# Single-residue swaps in a minibinder against a bacterial four-helix bundle protein

The starting design was a 64-residue minibinder made of two helices and a connecting loop, with both helices lying against a largely helical face of a bacterial four-helix bundle protein.

Starting design: GESRRERELRREFRALKRAYEEWVRQLEESGEPDAARYKRRRERDFERFERQFNRFMEELARQQ

Target: MKYEQLEVWQRSFSLSVRIYRLFSESRDFGFKDQICRSGLSVPSNIAEGMERESDREKARFLSIAKGSIGELKTQIMIAEEIQYISSNESSVLASECEQISKMLGSFIKTLRKKY

Predicted structure:
């Protein structure tokens, strides 16, 4: 569990770095603020869950992170549609969101089974 | 010494910090009416994350 928690955290962190870089030159400050906030929310809530002692609280923070990754994926799809990013960029980023979401879902299920 | 994974995470954090600082600079130069609000949100989120990152790195170092 420690290794898998580290991997999902690291991948979500790297994804946030890519989002910040990708939108660094954008002049749409409202969109920029939203997508970067969603991006950082994922690793932040994973980290918060890892600091909690109870499985119930861990699952709560991981569920928040899962909601944030879903929001980020939607924002990535919107960014492609309004031509802020290419189809190739969108495809790569959305695939990473899907994988992180599946990892978070699996962790949440494991934590909930213990109740 | 510092592991390869620790060096990689620190490199990525430096890249994130540089991108964040560029964002703040662009907001300050932009004339955007909501610039102060966006800047405050970014600062708060980034400072929280930086503290979490530092604690995480300390934990990794102890496990060696």
């Amino acid at each position: 569990m420690k290794y898998e928690q580290l991997e999902v955290w690291q991948r979500s962190f790297s994804l946030s770095v890519r989002i910040y870089r990708l939108f660094s030159e954008s002049r749409d400050f409202g969109f920029k603020d939203q997508i970067c906030r969603s991006g950082l929310s994922v690793p932040s809530n994973i980290a918060e869950g890892m600091e909690r002692e109870s499985d119930r609280e861990k699952a709560r923070f991981l569920s928040i992170a899962k909601g944030s990754i879903g929001e980020l994926k939607t924002q990535i799809m919107i960014a492609e549609e309004i031509q802020y990013i290419s189809s190739n960029e969108s495809s790569v980023l959305a695939s990473e969101c899907e994988q992180i979401s599946k990892m978070l879902g699996s962790f949440i299920k494991t934590l909930r089974k213990k109740y | 010494g510092e592991s390869r994974r620790e060096r990689e995470l620190r490199r990525e954090f430096r890249a994130l910090k540089r991108a964040y600082e560029e964002w703040v600079r662009q907001l300050e130069e932009s004339g955007e009416p909501d610039a102060a609000r966006y800047k405050r949100r970014r600062e708060r989120d980034f400072e929280r994350f930086e503290r979490q990152f530092n604690r995480f790195m300390e934990e990794l170092a102890r496990q060696q």

Binder helix 1 ran along target L6, F13, V17 and Y20, and the loop turned beside target F29. Helix 2 came back past target D33, L40 and S44 to reach W9 and M50. All structures and binding outcomes described here were predicted by a model, and experiments might show something different. Each variant carried one swap in the binder and was compared with the current lead, the best design up to that point.

## E12->Q

Binder E12, in helix 1, lay against target F13 and hydrogen-bonded to target S14. Swapping it for glutamine gave a far poorer predicted binder than the starting design. The variant could not be placed reliably on the target, so its contacts offered no explanation. Glutamine has nearly the shape of glutamate, which suggested that the carboxylate mattered.

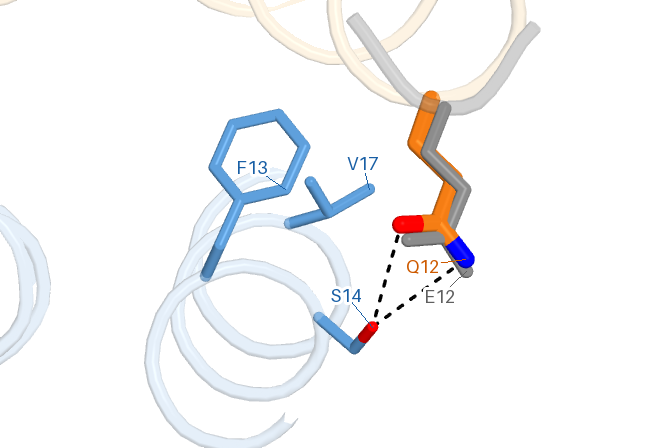
E12->Q beside target F13, S14 and V17, with the old side chain in gray, the new one in orange and target residues in blue. Each close-up shows one of several predicted models, with close polar atoms joined by dashes; the text goes by what most predictions agree on, which may be fewer bonds.

## E32->F

In the binder loop, E32 rested on target F29 and was replaced with phenylalanine. The variant was a poorer predicted binder. The new ring still met target F29, but binder Y38 lost its contact with that residue, and the salt bridge from binder R48 to target E48 disappeared. A bulky neighbor may have competed with Y38 for the target ring.

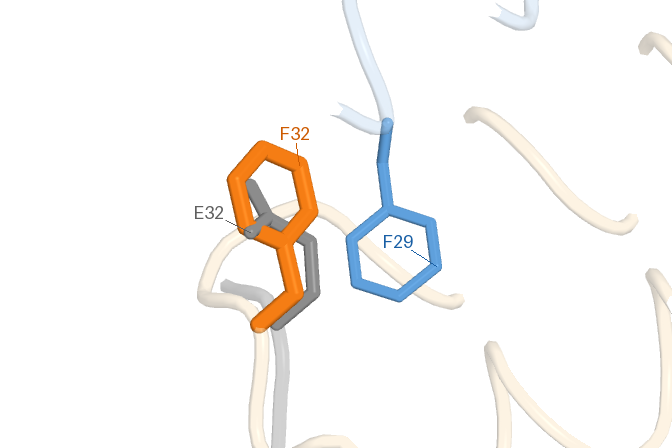
E32->F next to target F29.

## F49->V

Binder F49, in helix 2, touched target W9, F13, L40 and P43. With valine in its place, the design was a better predicted binder and became the current lead. V49 reached only target L40, while binder R5 gained a hydrogen bond to target Q10 and binder L9 and Y20 gave up some packing. The contacts did not clearly explain the gain, though a smaller side chain may have let the helix settle more comfortably.

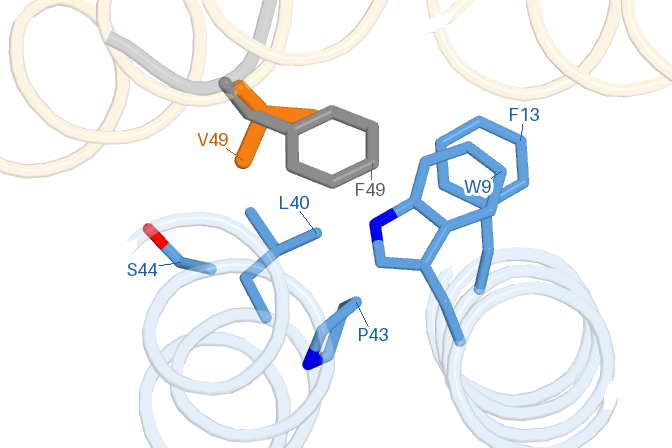
F49->V among target W9, F13, L40, P43 and S44.

## E32->M

Methionine was next placed at binder position 32, where glutamate leaned on target F29. The result was a much poorer predicted binder than the current lead. M32 kept that contact, but binder Y38 came away from target F29 and G30. As with phenylalanine, exchanging the acid for a hydrophobic side chain appeared to unsettle the nearby tyrosine.

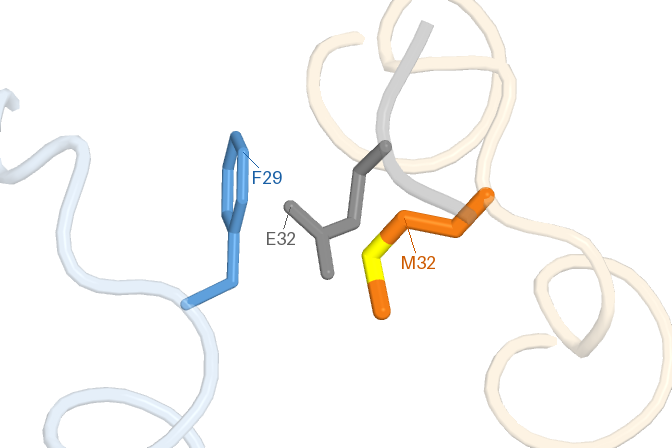
E32->M beside target F29.

## R42->L

Binder R42, in helix 2, formed a salt bridge with target D33, hydrogen-bonded to target Y20 and lay along target R37. The leucine variant was about as good a predicted binder as the current lead, which was retained. L42 made nonpolar contact with target Y20, and binder W23 gained contact with target F29. This packing may have offset the lost polar bonds, or those bonds may have contributed little.

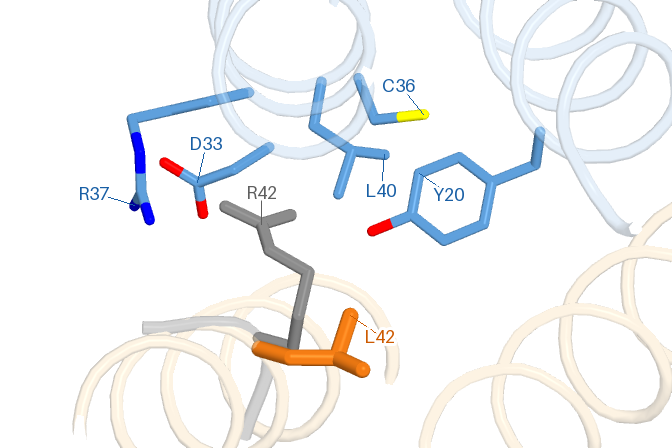
R42->L with target Y20, D33, C36, R37 and L40.

## W23->R

Arginine replaced binder W23, a helix 1 residue whose ring sat against target Y20, K32, D33 and C36. This made the design a far poorer predicted binder, and no dependable binding arrangement emerged. Although arginine could in principle pair with target D33, the site probably needed a nonpolar ring, and a positive charge near target K32 may have added a penalty.

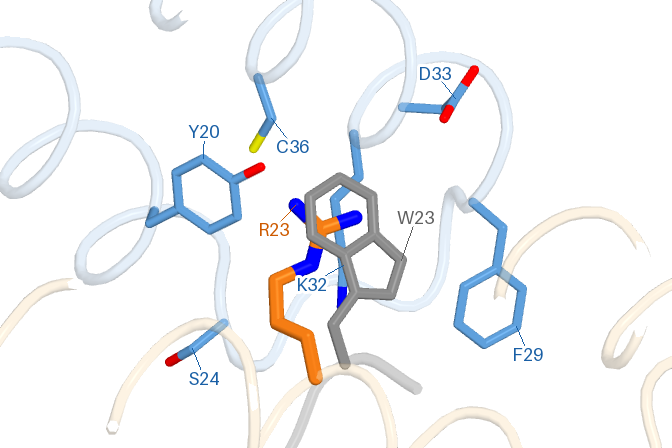
W23->R with target Y20, S24, F29, K32, D33 and C36.

## Y38->K

Binder Y38, early in helix 2, covered target F29, G30 and D33 before it was changed to lysine. A much poorer predicted binder resulted. K38 found no stable partner on the target, even with acidic D33 nearby. Other losses included the contact of binder L27 with target F29 and the hydrogen bond from binder R42 to target Y20. The flat tyrosine ring likely supported this end of the interface in a way that a flexible chain could not.

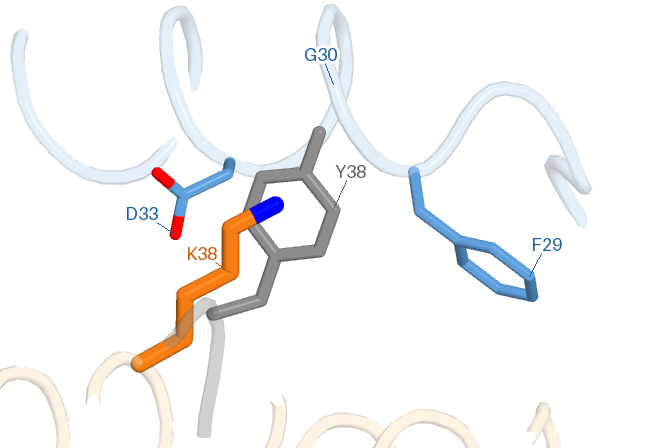
Y38->K near target F29, G30 and D33.

## G31->P

Binder G31, a loop residue with no lasting target contact, was swapped for proline. The variant was neither a better nor a poorer predicted binder, and the swap was not kept. P31 also stayed clear of the target. Proline restricts the backbone far more than glycine does, but any stiffening seemed to bring no net benefit.

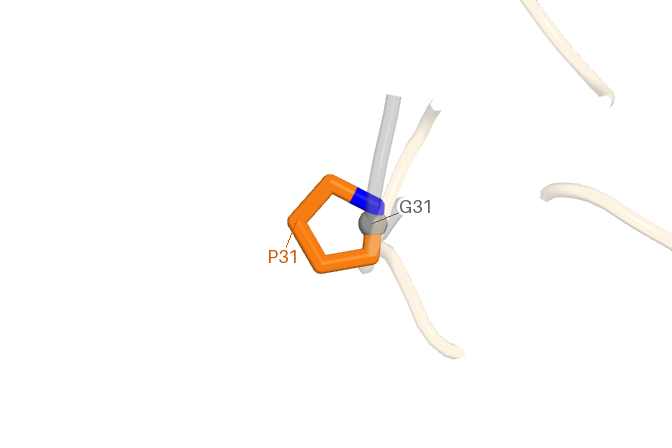
G31->P, with no target residue near enough to be shown.

## F53->L

In helix 2, binder F53 lay against the rings of target W9 and F13. Leucine at this position produced a far poorer predicted binder. L53 held on to target W9 but lost target F13, which binder V49 now touched. Farther away, binder W23, Q26 and R42 each lost an interaction. Leucine was probably too small to span both target rings, and the binder may have shifted in response.

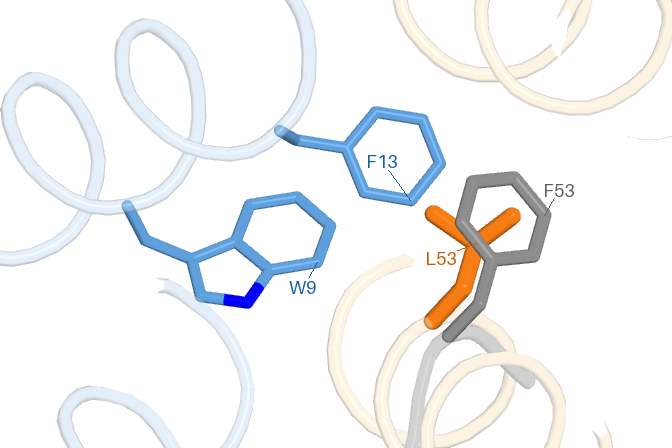
F53->L beside target W9 and F13.

## E32->D

Binder E32, the loop contact with target F29, was shortened to aspartate. As a predicted binder the variant was on a par with the current lead, so glutamate stayed. D32 still touched target F29, binder W23 gained contact with it, and binder Y38 kept its partners. Set beside the phenylalanine and methionine variants, this suggested that acidic or polar character mattered more here than exact length.

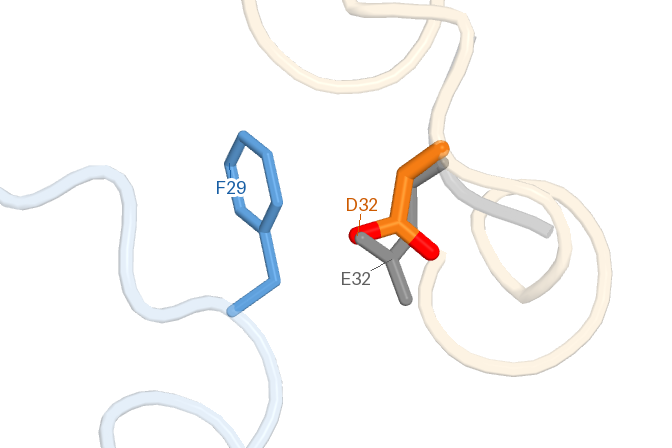
E32->D next to target F29.

## E12->G

A swap to glycine removed the side chain of binder E12, which had contacted target F13 and hydrogen-bonded to target S14. The design became a much poorer predicted binder. G12 only grazed target F13 and V17, the hydrogen bond was gone, and binder W23, Q26 and R42 also lost interactions. The missing side chain was the likely cause, perhaps compounded by the tendency of glycine to destabilize helices.

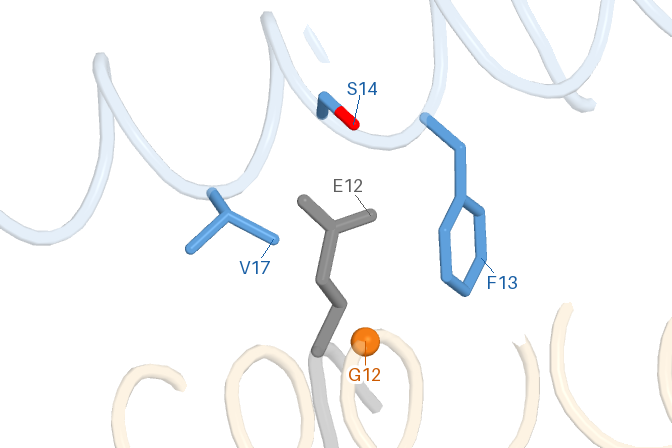
E12->G with target F13, S14 and V17.

## Y38->L

Leucine was tried in place of binder Y38, which sat over target F29, G30 and D33. Relative to the current lead, this was a far poorer predicted binder. Like lysine, L38 made no persistent target contact, and binder L27 again parted from target F29. Hydrophobicity alone thus seemed insufficient without the reach and flat face of tyrosine.

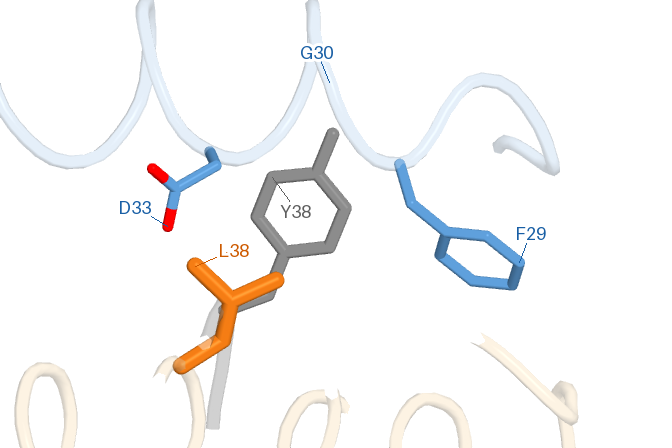
Y38->L near target F29, G30 and D33.

## L60->I

Near the end of helix 2, binder L60 touched target L6 and was exchanged for isoleucine. The two designs were comparable predicted binders, and leucine was retained. I60 made the same contact, suggesting that this edge of the interface was insensitive to where the side chain branched.

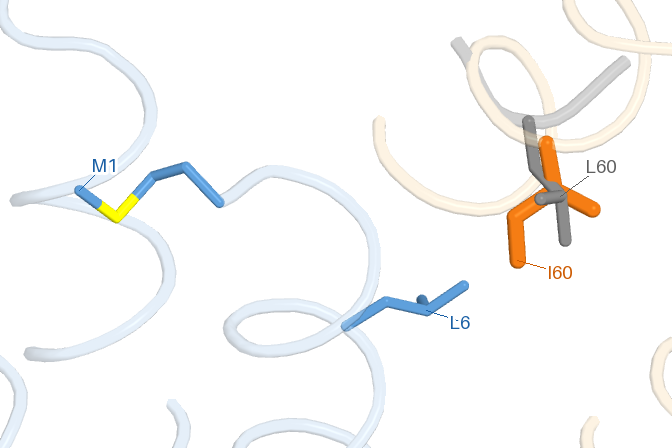
L60->I beside target M1 and L6.

## W23->F

Binder W23, in contact with target Y20, K32, D33 and C36, was changed to phenylalanine. This variant was a better predicted binder and became the current lead, carrying F49->V + W23->F. F23 rested on target K32 and D33 without reaching Y20 or C36, and binder V49 gained contact with target F13. Unlike arginine, phenylalanine preserved an uncharged aromatic face, and its smaller size may have allowed the helices to seat better.

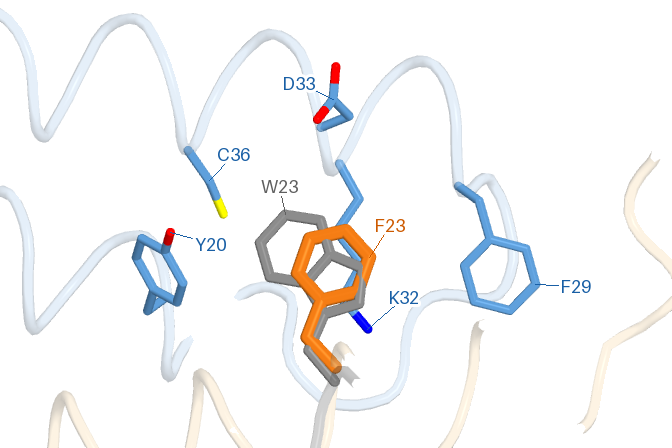
W23->F among target Y20, F29, K32, D33 and C36.

## E12->N

Asparagine replaced binder E12, which still lay against target F13 and S14 and hydrogen-bonded to the serine. The variant proved a poorer predicted binder than the current lead. N12 kept both the hydrogen bond and the contact with target F13, although its packing against S14 was lost, as was that of binder R48 against target S44. Together with glutamine and glycine, this pointed to a role for the negative charge beyond simply supplying a hydrogen bond.

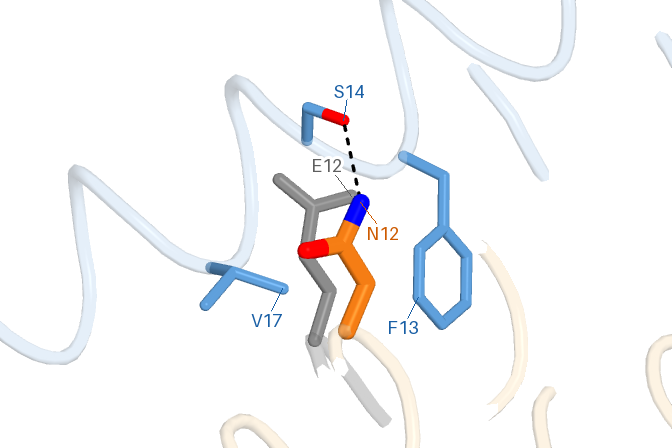
E12->N with target F13, S14 and V17.

## R42->I

Binder R42, bonded to target Y20 and D33 and resting on target R37, was swapped for isoleucine. The outcome was an essentially equivalent predicted binder, and the current lead was unchanged. I42 merely brushed target Y20 and D33, while binder R48 and V49 lost contact with target S44 and F13, respectively. Since leucine was also tolerated, the arginine probably gave little net benefit, perhaps because its salt bridge came with proximity to positively charged target R37.

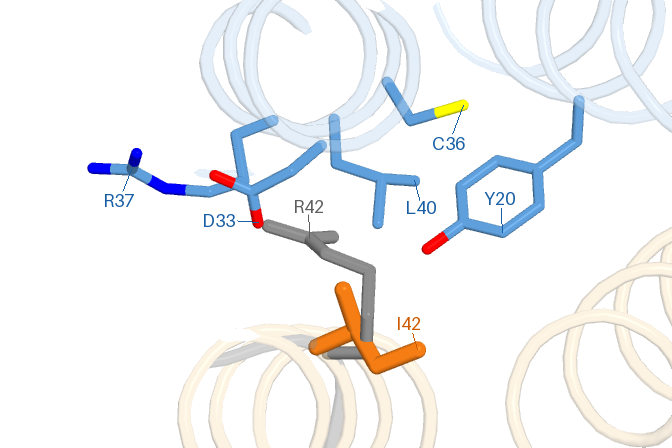
R42->I with target Y20, D33, C36, R37 and L40.

## L16->M

In the middle of helix 1, binder L16 nestled among target F13, V17, Y20 and L40. Replacing it with methionine yielded a poorer predicted binder. M16 kept target F13, V17 and L40 but traded Y20 for S16, and binder R48 left target S44. Branched leucine likely filled this hydrophobic patch better than the longer, more flexible chain.

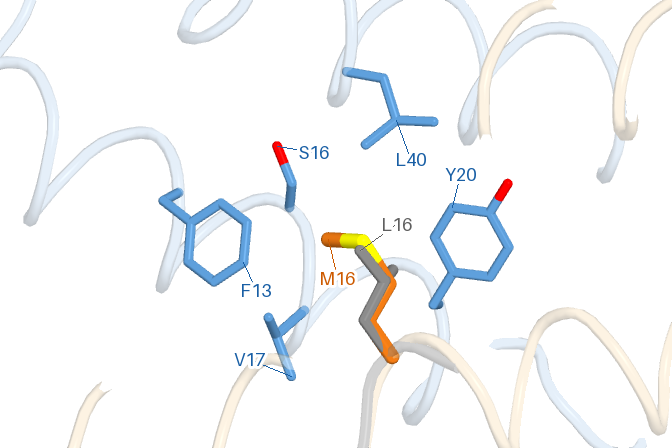
L16->M among target F13, S16, V17, Y20 and L40.

## The design with F49->V + W23->F

The best design overall carried F49->V + W23->F. It was a far better predicted binder than the starting design, and its interface was modelled with confidence.

Final design: GESRRERELRREFRALKRAYEEFVRQLEESGEPDAARYKRRRERDFERVERQFNRFMEELARQQ

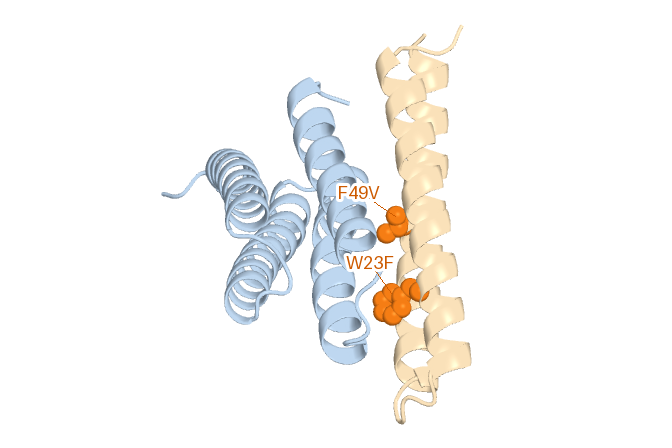
The whole final complex, with the target in pale blue, the binder in pale orange and the side chains from F49->V + W23->F as orange spheres.

## What the predictions favored against this target

The predictions favored well-fitted hydrophobic side chains over sheer bulk. On the patch formed by target W9, F13, V17, Y20 and L40, they preferred leucine at binder position 16, phenylalanine at 53 and the smaller valine at 49. Around target F29, G30, K32 and D33, they called for aromatic rings, with phenylalanine at binder position 23 and tyrosine at 38. Binder Q26, Q52 and F56 also contacted the target, but their importance was not tested.

Among polar positions, the predictions favored glutamate at binder position 12, facing target F13 and S14, and either acidic residue at 32. Binder positions 31, 42 and 60 tolerated the swaps tried, even when a salt bridge was lost. The binder changes they argued against were neutralizing or removing the side chain of E12, placing hydrophobic residues at 32, putting methionine at 16, and exchanging the rings at 23, 38 or 53 for the charged or aliphatic side chains tried there.